User: The target is a phosphate ABC transporter substrate-binding protein from Moorena: MFRKVVTTIALIGILIPLWGCQNQSESQAKEVIVLGDIALNPSRKQRFQGVADYLAANLGQAGIGQGEVKIASDKETMAQWIKAGVVDLYMDSPYPAMYMVNQTGAKVILRRWKKGVAEYSTIFFARQDSGLKSLEDLKGKMLALEIPFSSSGYMFPLSHLMKAGMNPVEKGEANHQVPKNQVGYVFAGDDLNTVRWVLSKNVDAGATDSETFAGLSESQRSQLVVLAETNKFPRQVVVAAPDMDPKVLEEVKEVLMKMHKNKEGQEILQKFKKTAKFDQFPQEPKAALAQMEEYYELVQAGDK

The starting minibinder is: EFTEDEFRQNFERFRELRDKMYDARDDDDDDDGGMSIDDIFREVFPDDPELYEYYQDPRFWRFFFRHYEFYRR

Computed backbone of the complex, before any changes:
């Protein structure tokens, strides 16, 4: 049933949509903290809503009483929302996080221990019987990578190769010849395919994240040798909008860092992809951020 | 063997594959009985074994990722 209140509707279709507009006239009205995520399935907001609600319940001193989640279908939209202050917090792995930093001036403020993991890397591996022993041995060889929108499956391995002067080049098929001045690569679409294709000799080497590699069966590991490992990077980070009030930012950091220390917070974090905790970078935050930025810039330059 | 004509003929199924894969890349969670990319292919192509074989074809992955221009996360 449509309610047409000509005078009251003329305002915004009207009046009641958001709660009772009376609180809007007050300078002390509670504000909303907004978490953002990028997903093609909008039900993803449920994954973040518990954390948003927890923040709101614990940020009353900052004037925040509601937590919301906004889902963008692409990274450009999320960047616009972060830059405009529509989204306050964004949490992701290093590659997409660095995109937001570079597009918006947003700040990386905390680590997130997704599934209990503080930091991870990419492992380059080959068959034990291949004669390959080091990163340099990949010259003229074919490497299987995971997918092109991954931190550990794309940015880490490609930037690592570029930093070593190894000239990675995508090939159309796994059996293409690779010149000695290149490292050829193909996408396998899946972490486990990188391993499978090495073991079946479809490619000379593979790269996958350190957690996936550590989880391989003893039968698989006994057939493989590690050629190299990248630097460690945060598994995930928390990014804050560039215009967030510094006092609010500090309270957000405090609430998040203490979240794992109480029963309610632990239950929410368990549902939040088994997040063990949020914490500060253990040493120089600038050094960790510089490494993430360096790898981001290298992979972007290789994409051209 | 992968072809662009076959991709166009099955566009909606490949779009479903893209959507499930994109959201699943953060989903190494055991709580839901986690779905591997292999499982996603079986779900999207339950009666098309020739389409399922693209999972093992580097040419398919090259075309697929270039066509969809996956967002970097």
């Amino acid at each position: 049933m449509f309610r047409k209140v000509v005078t009251t509707i003329a305002l915004i279709g009207i009046l009641i949509p958001l709660w009772g507009c009376q609180n809007q006239s007050e300078s002390q009205a509670k504000e909303v903290i907004v978490l953002g995520d990028i997903a093609l399935n909008p039900s993803r907001k449920q994954r973040f809503q518990g954390v948003a609600d927890y923040l709101a319940a614990n940020l009353g001193q900052a004037g925040i009483g509601q937590g919301e989640v906004k889902i963008a279908s692409d990274k450009e939209t999320m960047a616009q929302w972060i830059k405009a202050g529509v989204v306050d917090l964004y949490m992701d792995s290093p590659y997409p996080a660095m995109y937001m930093v570079n597009q918006t001036g947003a700040k990386v403020i905390l680590r997130r221990w997704k599934k209990g993991v503080a930091e991870y890397s990419t492992i380059f591996f080959a068959r034990q019987d291949s004669g390959l022993k080091s990163l340099e041995d990949l010259k003229g060889k074919m490497l299987a990578l995971e997918i092109p929108f991954s931190s550990s499956g794309y940015m880490f391995p490609l930037s690592h190769l570029m930093k070593a002067g190894m000239n990675p080049v995508e090939k159309g098929e796994a059996n293409h010849q690779v010149p000695k001045n290149q490292v050829g690569y193909v996408f396998a679409g899946d972490d486990l395919n990188t391993v499978r294709w090495v073991l079946s000799k479809n490619v000379d080497a593979g790269a996958t994240d350190s957690e996936t590699f550590a989880g391989l069966s003893e039968s698989q590991r006994s057939q493989l040798v590690v050629l190299a490992e990248t630097n460690k990077f945060p598994r995930q980070v928390v990014v804050a909008a560039p215009d967030m009030d510094p006092k609010v930012l500090e309270e957000v950091k405090e609430v998040l860092m203490k979240m794992h220390k109480n029963k309610e917070g632990q239950e929410i974090l368990q549902k939040f992809k088994k997040t063990a905790k949020f914490d500060q970078f253990p040493q120089e935050p600038k050094a960790a951020l510089a490494q993430m930025e360096e790898y981001y810039e290298l992979v972007q330059a290789g994409d051209k | 063997e992968f072809t662009e004509d076959e991709f166009r003929q099955n566009f909606e199924r490949f779009r479903e594959l893209r959507d499930k894969m994109y959201d699943a890349r953060d989903d190494d969670d055991d709580d839901d009985g986690g779905m591997s990319i292999d499982d996603i292919f079986r779900e999207v192509f339950p009666d098309d074994p020739e389409l399922y074989e693209y999972y093992q074809d580097p040419r398919f992955w090259r075309f697929f990722f270039r066509h969809y221009e996956f967002y970097r996360r």

What is the site like?

Expert: The binder's first helix lies against target Leu40, Arg44 and Arg47. Its fourth covers a largely nonpolar patch around target Ile147, Phe187 and Trp197, bordered by acidic residues. Every structure, gain, loss and neutral effect here is computed rather than measured.

User: What happens with p.Asp19Glu, p.Tyr55Phe, p.Arg62Ile and p.Arg73Asn in the binder?

Expert: Asp19 touches target Leu40, Tyr55 hydrogen-bonds to target Asp190, Arg62 pairs with target Glu170, and Arg73 grazes target Tyr95. The variant is predicted to be damaging. The binder shifts, and although Asn73's backbone reaches target Lys75, lost polar bonds at 55, 56 and 62 may together outweigh that.

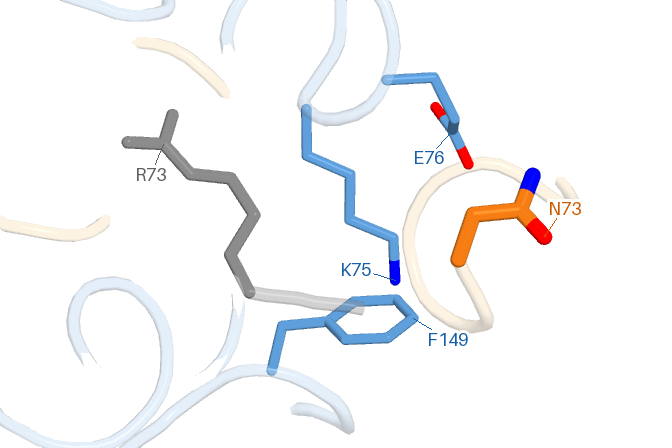
Binder p.Arg73Asn near target Lys75, Glu76 and Phe149, with the old binder overlaid on the new pose (old side chain gray, new orange, target blue). The close-ups each come from a single predicted structure, whose polar contacts are dashed; a bond that most other predictions lack is treated as absent in the text.

User: And p.Asp23Ser, p.Phe65Leu and p.Arg72Glu?

Expert: Asp23 bonds to the target backbone at Leu40 and Asn41, Phe65 covers target Ile147 and Phe187, and Arg72 brushes target Lys75. These swaps are predicted to be severely damaging. No reliable placement emerges, so contacts cannot explain why.

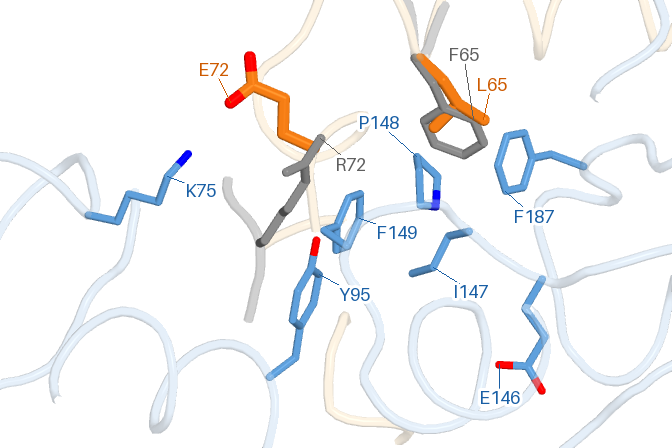
Swaps p.Arg72Glu and p.Phe65Leu, overlaid on the earlier pose, near target Lys75, Ile147 and Phe187.

User: What about p.Asp23Glu, p.Pro58Ser and p.Trp61Tyr?

Expert: Asp23 holds that same backbone, Pro58 meets target Val186 and Trp197, and Trp61 lies across target Phe187 to Gly189. This too is predicted to be severely damaging, with the binder's position again unresolved.

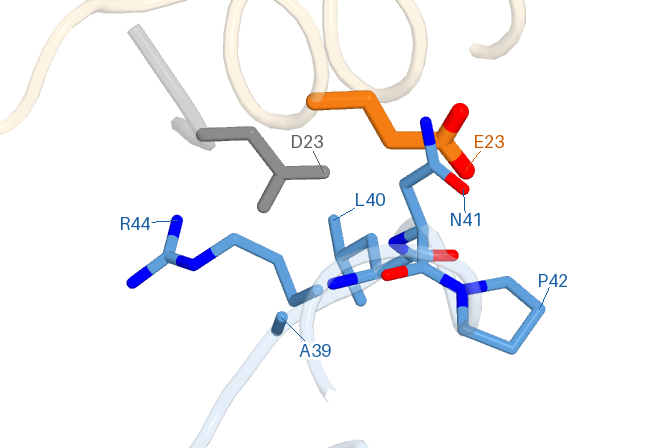
Swap p.Asp23Glu, overlaid on the earlier pose, near target Leu40, Asn41 and Arg44.

User: How do p.Arg25Phe, p.Asp30Glu and p.Pro58Ala fare?

Expert: Arg25 and Asp30 skim target Ile147 and Lys115 respectively, while Pro58 rests on target Val186 and Trp197. The combination is predicted to be advantageous and becomes the baseline. Ala58 keeps proline's partners, Glu30 has no lasting contact, and Phe25 settles against target Ile147, plausibly burying more nonpolar surface.

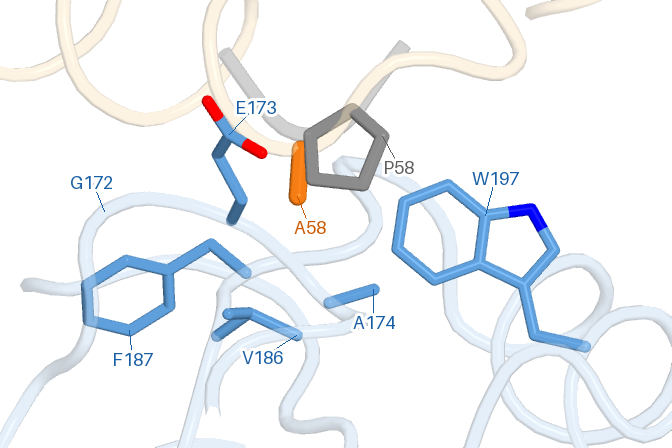
Swap p.Pro58Ala beside target Val186 and Trp197.

User: And p.Asp27Glu, p.Tyr55Arg and p.Arg62Glu?

Expert: Asp27 pairs with target Arg47 and Lys273, Tyr55 bonds to target Asp190 and Arg196, and Arg62 pairs with target Glu170. The swaps are predicted to be tolerated, leaving the baseline unchanged. Arg55 and Glu62 face like charges, perhaps offset by new salt bridges from binder Asp29 and Asp38.

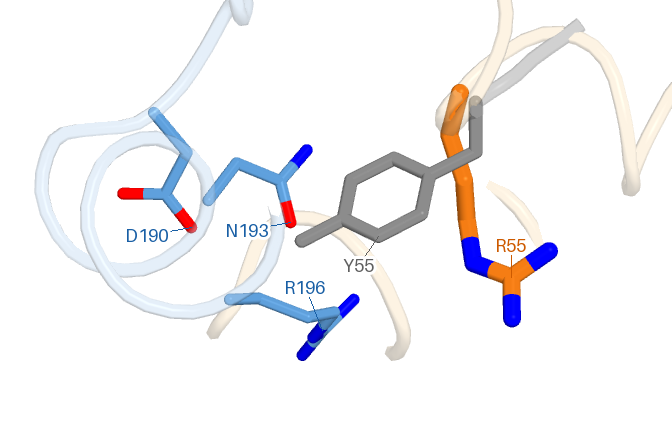
Swap p.Tyr55Arg beside target Asp190, Asn193 and Arg196.

User: What of p.Ala24Met, p.Ile37Leu, p.Tyr55Leu and p.Arg59Ser?

Expert: Ala24 has no steady partner, Ile37 and Tyr55 contact target Asp190, and Arg59 pairs with target Glu173. Predicted to be advantageous, this variant is the new baseline. Leu37 adds target Gly189, the backbones of Leu55 and Ser59 bond to target Trp197 and Gly172 respectively, and Met24 grazes target Asp190. The fit may be closer, but no swap is isolated.

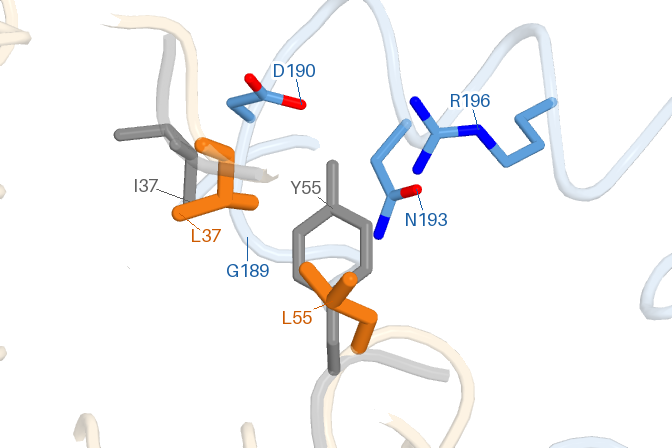
Swaps p.Tyr55Leu and p.Ile37Leu near target Gly189, Asp190 and Asn193.

User: What about p.Asp28Arg, p.Gln56Gly and p.Trp61Phe?

Expert: Asp28 pairs with target Lys114 and Arg235, Gln56 bonds to target Trp197, and Trp61 to target Ala188's backbone. The result is predicted to be heavily damaging. Arg28 finds target Glu146 and Phe61 still packs, but the hydrogen bonds from 56 and 61 vanish, a likely cost.

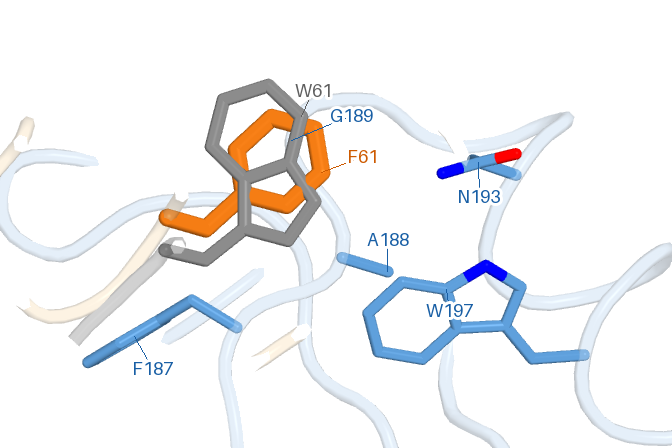
Swap p.Trp61Phe against target Phe187, Ala188 and Trp197.

User: And p.Phe25Leu, p.Glu30Asp and p.Phe70Leu?

Expert: Phe25 sits on target Ile147, which Phe70 brushes, and Glu30 skims target Leu192. All three together are predicted to be tolerated, and the baseline stays. Leu25 still covers target Ile147, suggesting that this contact needs no ring.

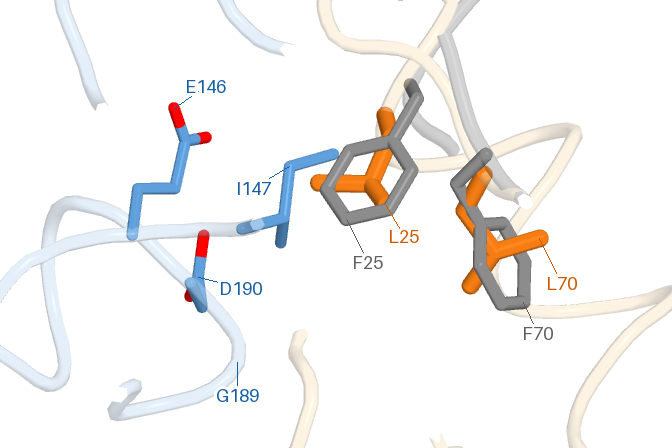
Swaps p.Phe25Leu and p.Phe70Leu near target Ile147 and Asp190.

User: How about p.Tyr22Leu, p.Glu30Val, p.Leu37Phe and p.Asp57Pro?

Expert: Tyr22 meets target Leu40, Leu37 meets target Gly189 and Asp190, and the other two make only glancing contact. The set is predicted to be strongly damaging. Phe37 loses target Gly189, and binder Leu55 its bond to target Asn193. Ring bulk or proline's rigidity might disturb the fit.

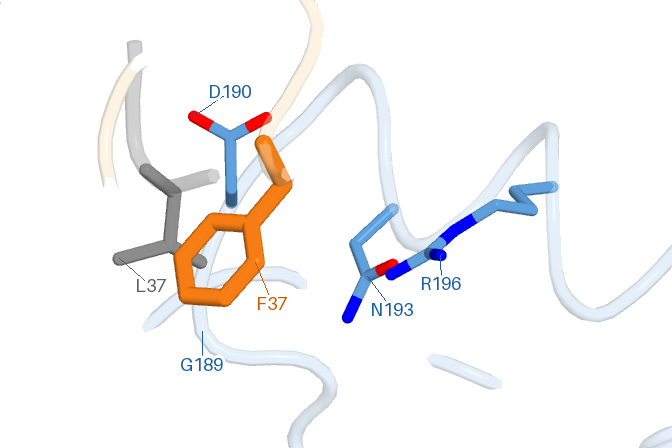
Swap p.Leu37Phe beside target Gly189, Asp190 and Asn193.

User: And p.Asp19Glu, p.Asp27Asn and p.Arg62Lys?

Expert: Asp19 grazes target Leu40, Asp27 pairs with target Arg47 and Lys273, and Arg62 with target Glu170. This variant is predicted to be tolerated but is not kept. Those salt bridges go, though Asn27 hydrogen-bonds to target Arg47 and binder Asp29 gains target Lys114, possibly compensating.

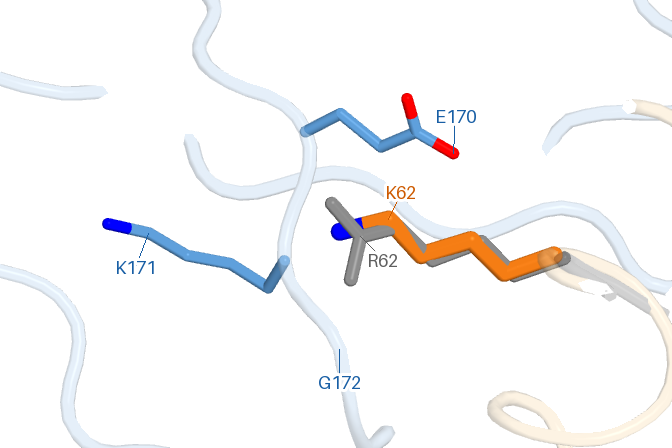
Swap p.Arg62Lys beside target Glu170, Lys171 and Gly172.

User: What follows from p.Phe25Tyr, p.Leu37Gln and p.Leu55Ile?

Expert: Phe25 touches target Ile147, Leu37 touches target Gly189, and Leu55's backbone bonds to target Asn193 and Trp197. The change is predicted to be severely damaging. Tyr25 turns to target Asp190, Gln37 bonds to target Gly189 and Asn193, and Ile55 hardly makes contact. The new hydrogen bonds apparently cannot replace the lost packing and backbone bonds.

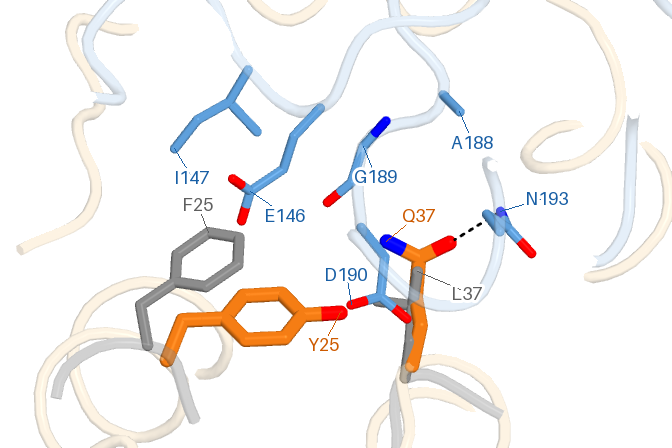
Swaps p.Phe25Tyr and p.Leu37Gln near target Ile147, Gly189 and Asp190.

User: And p.Tyr22Trp, p.Asp26Val, p.Trp61Val and p.Arg72Lys?

Expert: In order, the old residues engage target Leu40, Arg44, the Ala188 region, and both Glu146 and Asp191. Replacing them is predicted to be heavily damaging. Trp22 adds target Ala39, but Val26 loses its salt bridge, Val61 its hydrogen bond and some packing, and Lys72 its bridge to target Asp191. Any of these losses could contribute.

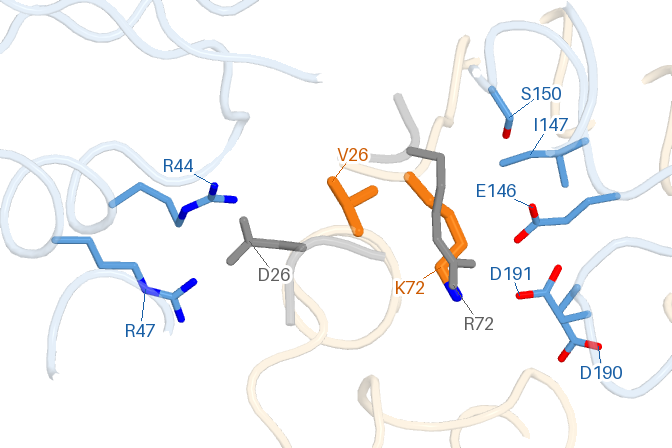
Swaps p.Arg72Lys and p.Asp26Val near target Arg44, Glu146 and Asp191.

User: What about p.Gln56Phe, p.Trp61Val and p.Arg62Asn?

Expert: Gln56 and Trp61 both contact target Trp197, and Arg62 pairs with target Glu170. The trio is predicted to be severely damaging. The modelled arrangement is too uncertain to interpret, though losing Trp61 is again a suspect.

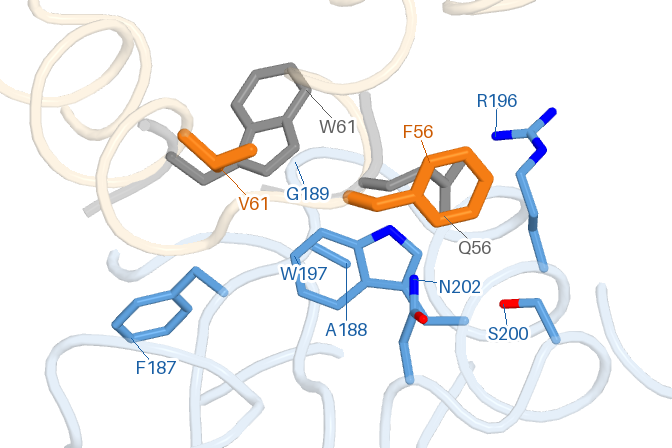
Swaps p.Trp61Val and p.Gln56Phe near target Phe187, Trp197 and Asn202.

User: How do p.Asp28Arg, p.Asp32Glu and p.Phe70Val fare?

Expert: Asp28 pairs with target Lys114 and Arg235, Asp32 has no steady partner, and Phe70 brushes target Ile147 and Phe149. The variant is predicted to be advantageous and becomes the baseline. Arg28 bridges to target Asp190 and Asp191, while Glu32 and Val70 add no contacts. That charge pairing may help, which hints that the earlier p.Asp28Arg variant suffers from its companion swaps.

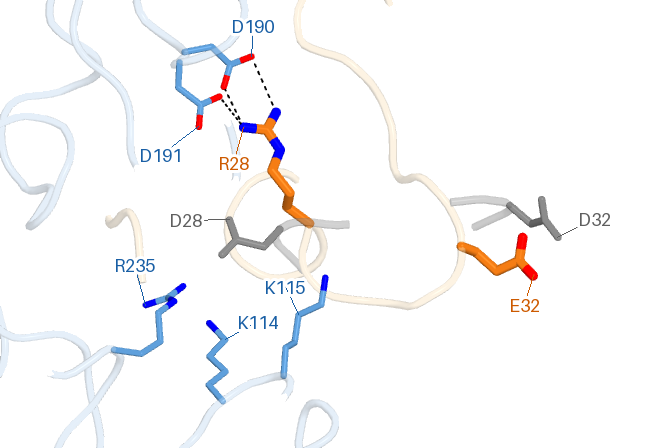
Swaps p.Asp28Arg and p.Asp32Glu near target Lys114, Asp190 and Asp191.

User: And p.Glu1Gly, p.Trp61Phe and p.Glu69Thr?

Expert: Glu1 lies near target Glu173, Trp61 bonds to target Ala188, and Glu69 pairs with target Lys75. Together the swaps are predicted to be strongly damaging. Thr69 trades its salt bridge for contact with target Phe149. Phe61 keeps the packing but lacks tryptophan's ring NH, again implicating that hydrogen bond.

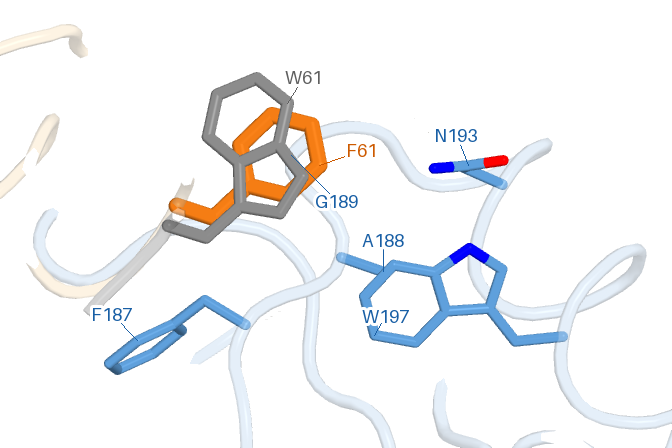
Swap p.Trp61Phe beside target Ala188, Gly189 and Trp197.

User: What of p.Asp29Glu, p.Val70Ile and p.Arg72Leu?

Expert: Asp29 pairs with target Lys114 and Arg235, Val70 skims target Ile147, and Arg72 bridges target Glu146 and Asp191. This is predicted to be damaging. Glu29 keeps its pairings and Ile70 leans on target Ile147, but Leu72 cannot pair with the acids, probably the main cost.

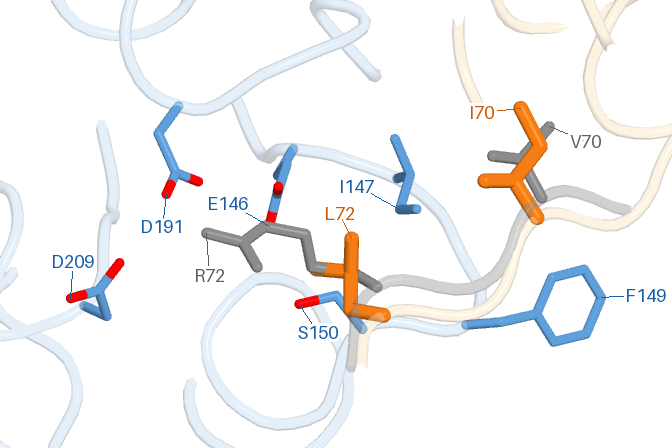
Swaps p.Arg72Leu and p.Val70Ile near target Glu146, Ile147 and Asp191.

User: And p.Leu55Asn, p.Phe65His and p.Arg73Trp?

Expert: Leu55's backbone bonds to target Asn193, Phe65 covers target Ile147, Phe187 and Gly189, and Arg73 pairs with target Asp37 and Asp92. The combination is predicted to be damaging. Asn55 adds a hydrogen bond, but His65 loses target Gly189 and Trp73 packs without either salt bridge, suggesting that this acidic spot prefers a positive charge.

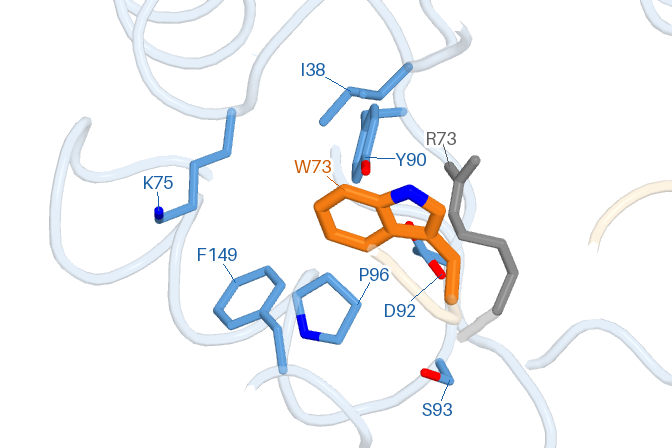
Swap p.Arg73Trp near target Ile38, Tyr90 and Asp92.

User: Which design is best overall?

Expert: The current baseline is predicted to be far better than the start. It carries p.Ala24Met, p.Arg25Phe, p.Asp28Arg, p.Asp30Glu, p.Asp32Glu, p.Ile37Leu, p.Tyr55Leu, p.Pro58Ala, p.Arg59Ser and p.Phe70Val.

Its sequence is: EFTEDEFRQNFERFRELRDKMYDMFDDRDEDEGGMSLDDIFREVFPDDPELYEYLQDASFWRFFFRHYEVYRR

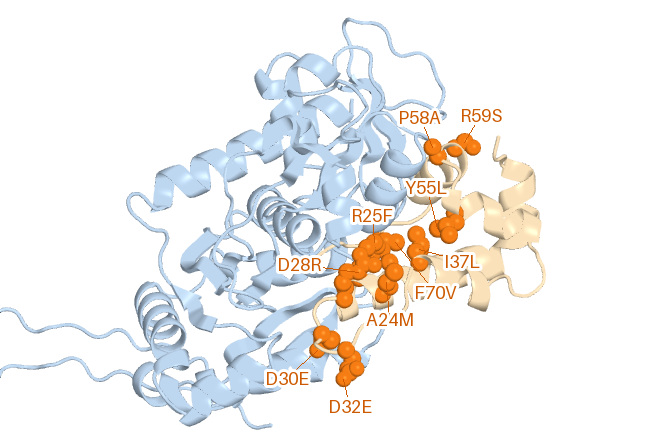
The final complex, target pale blue and binder pale orange, with side chains changed from the start as orange spheres.

User: What does this target want from a binder?

Expert: The predictions favor a nonpolar center: binder Trp61 bonding to target Ala188's backbone, Phe65 beside it, phenylalanine or leucine at 25 against target Ile147, and leucine at 37. Around it they favor matched charges, with binder acids at 23, 26 and 29 facing target Arg44, Arg47 and Lys114, and binder arginines at 28, 72 and 73 reaching target Asp190, Asp191, Glu146, Asp37 and Asp92. Binder positions 27 and 62 appear more forgiving.

They argue against polar groups at 25 and 37, uncharged residues at 72 and 73, and especially replacing Trp61 or Asp23, which always accompanies a large predicted loss. Because the swaps come in groups, each preference remains an inference.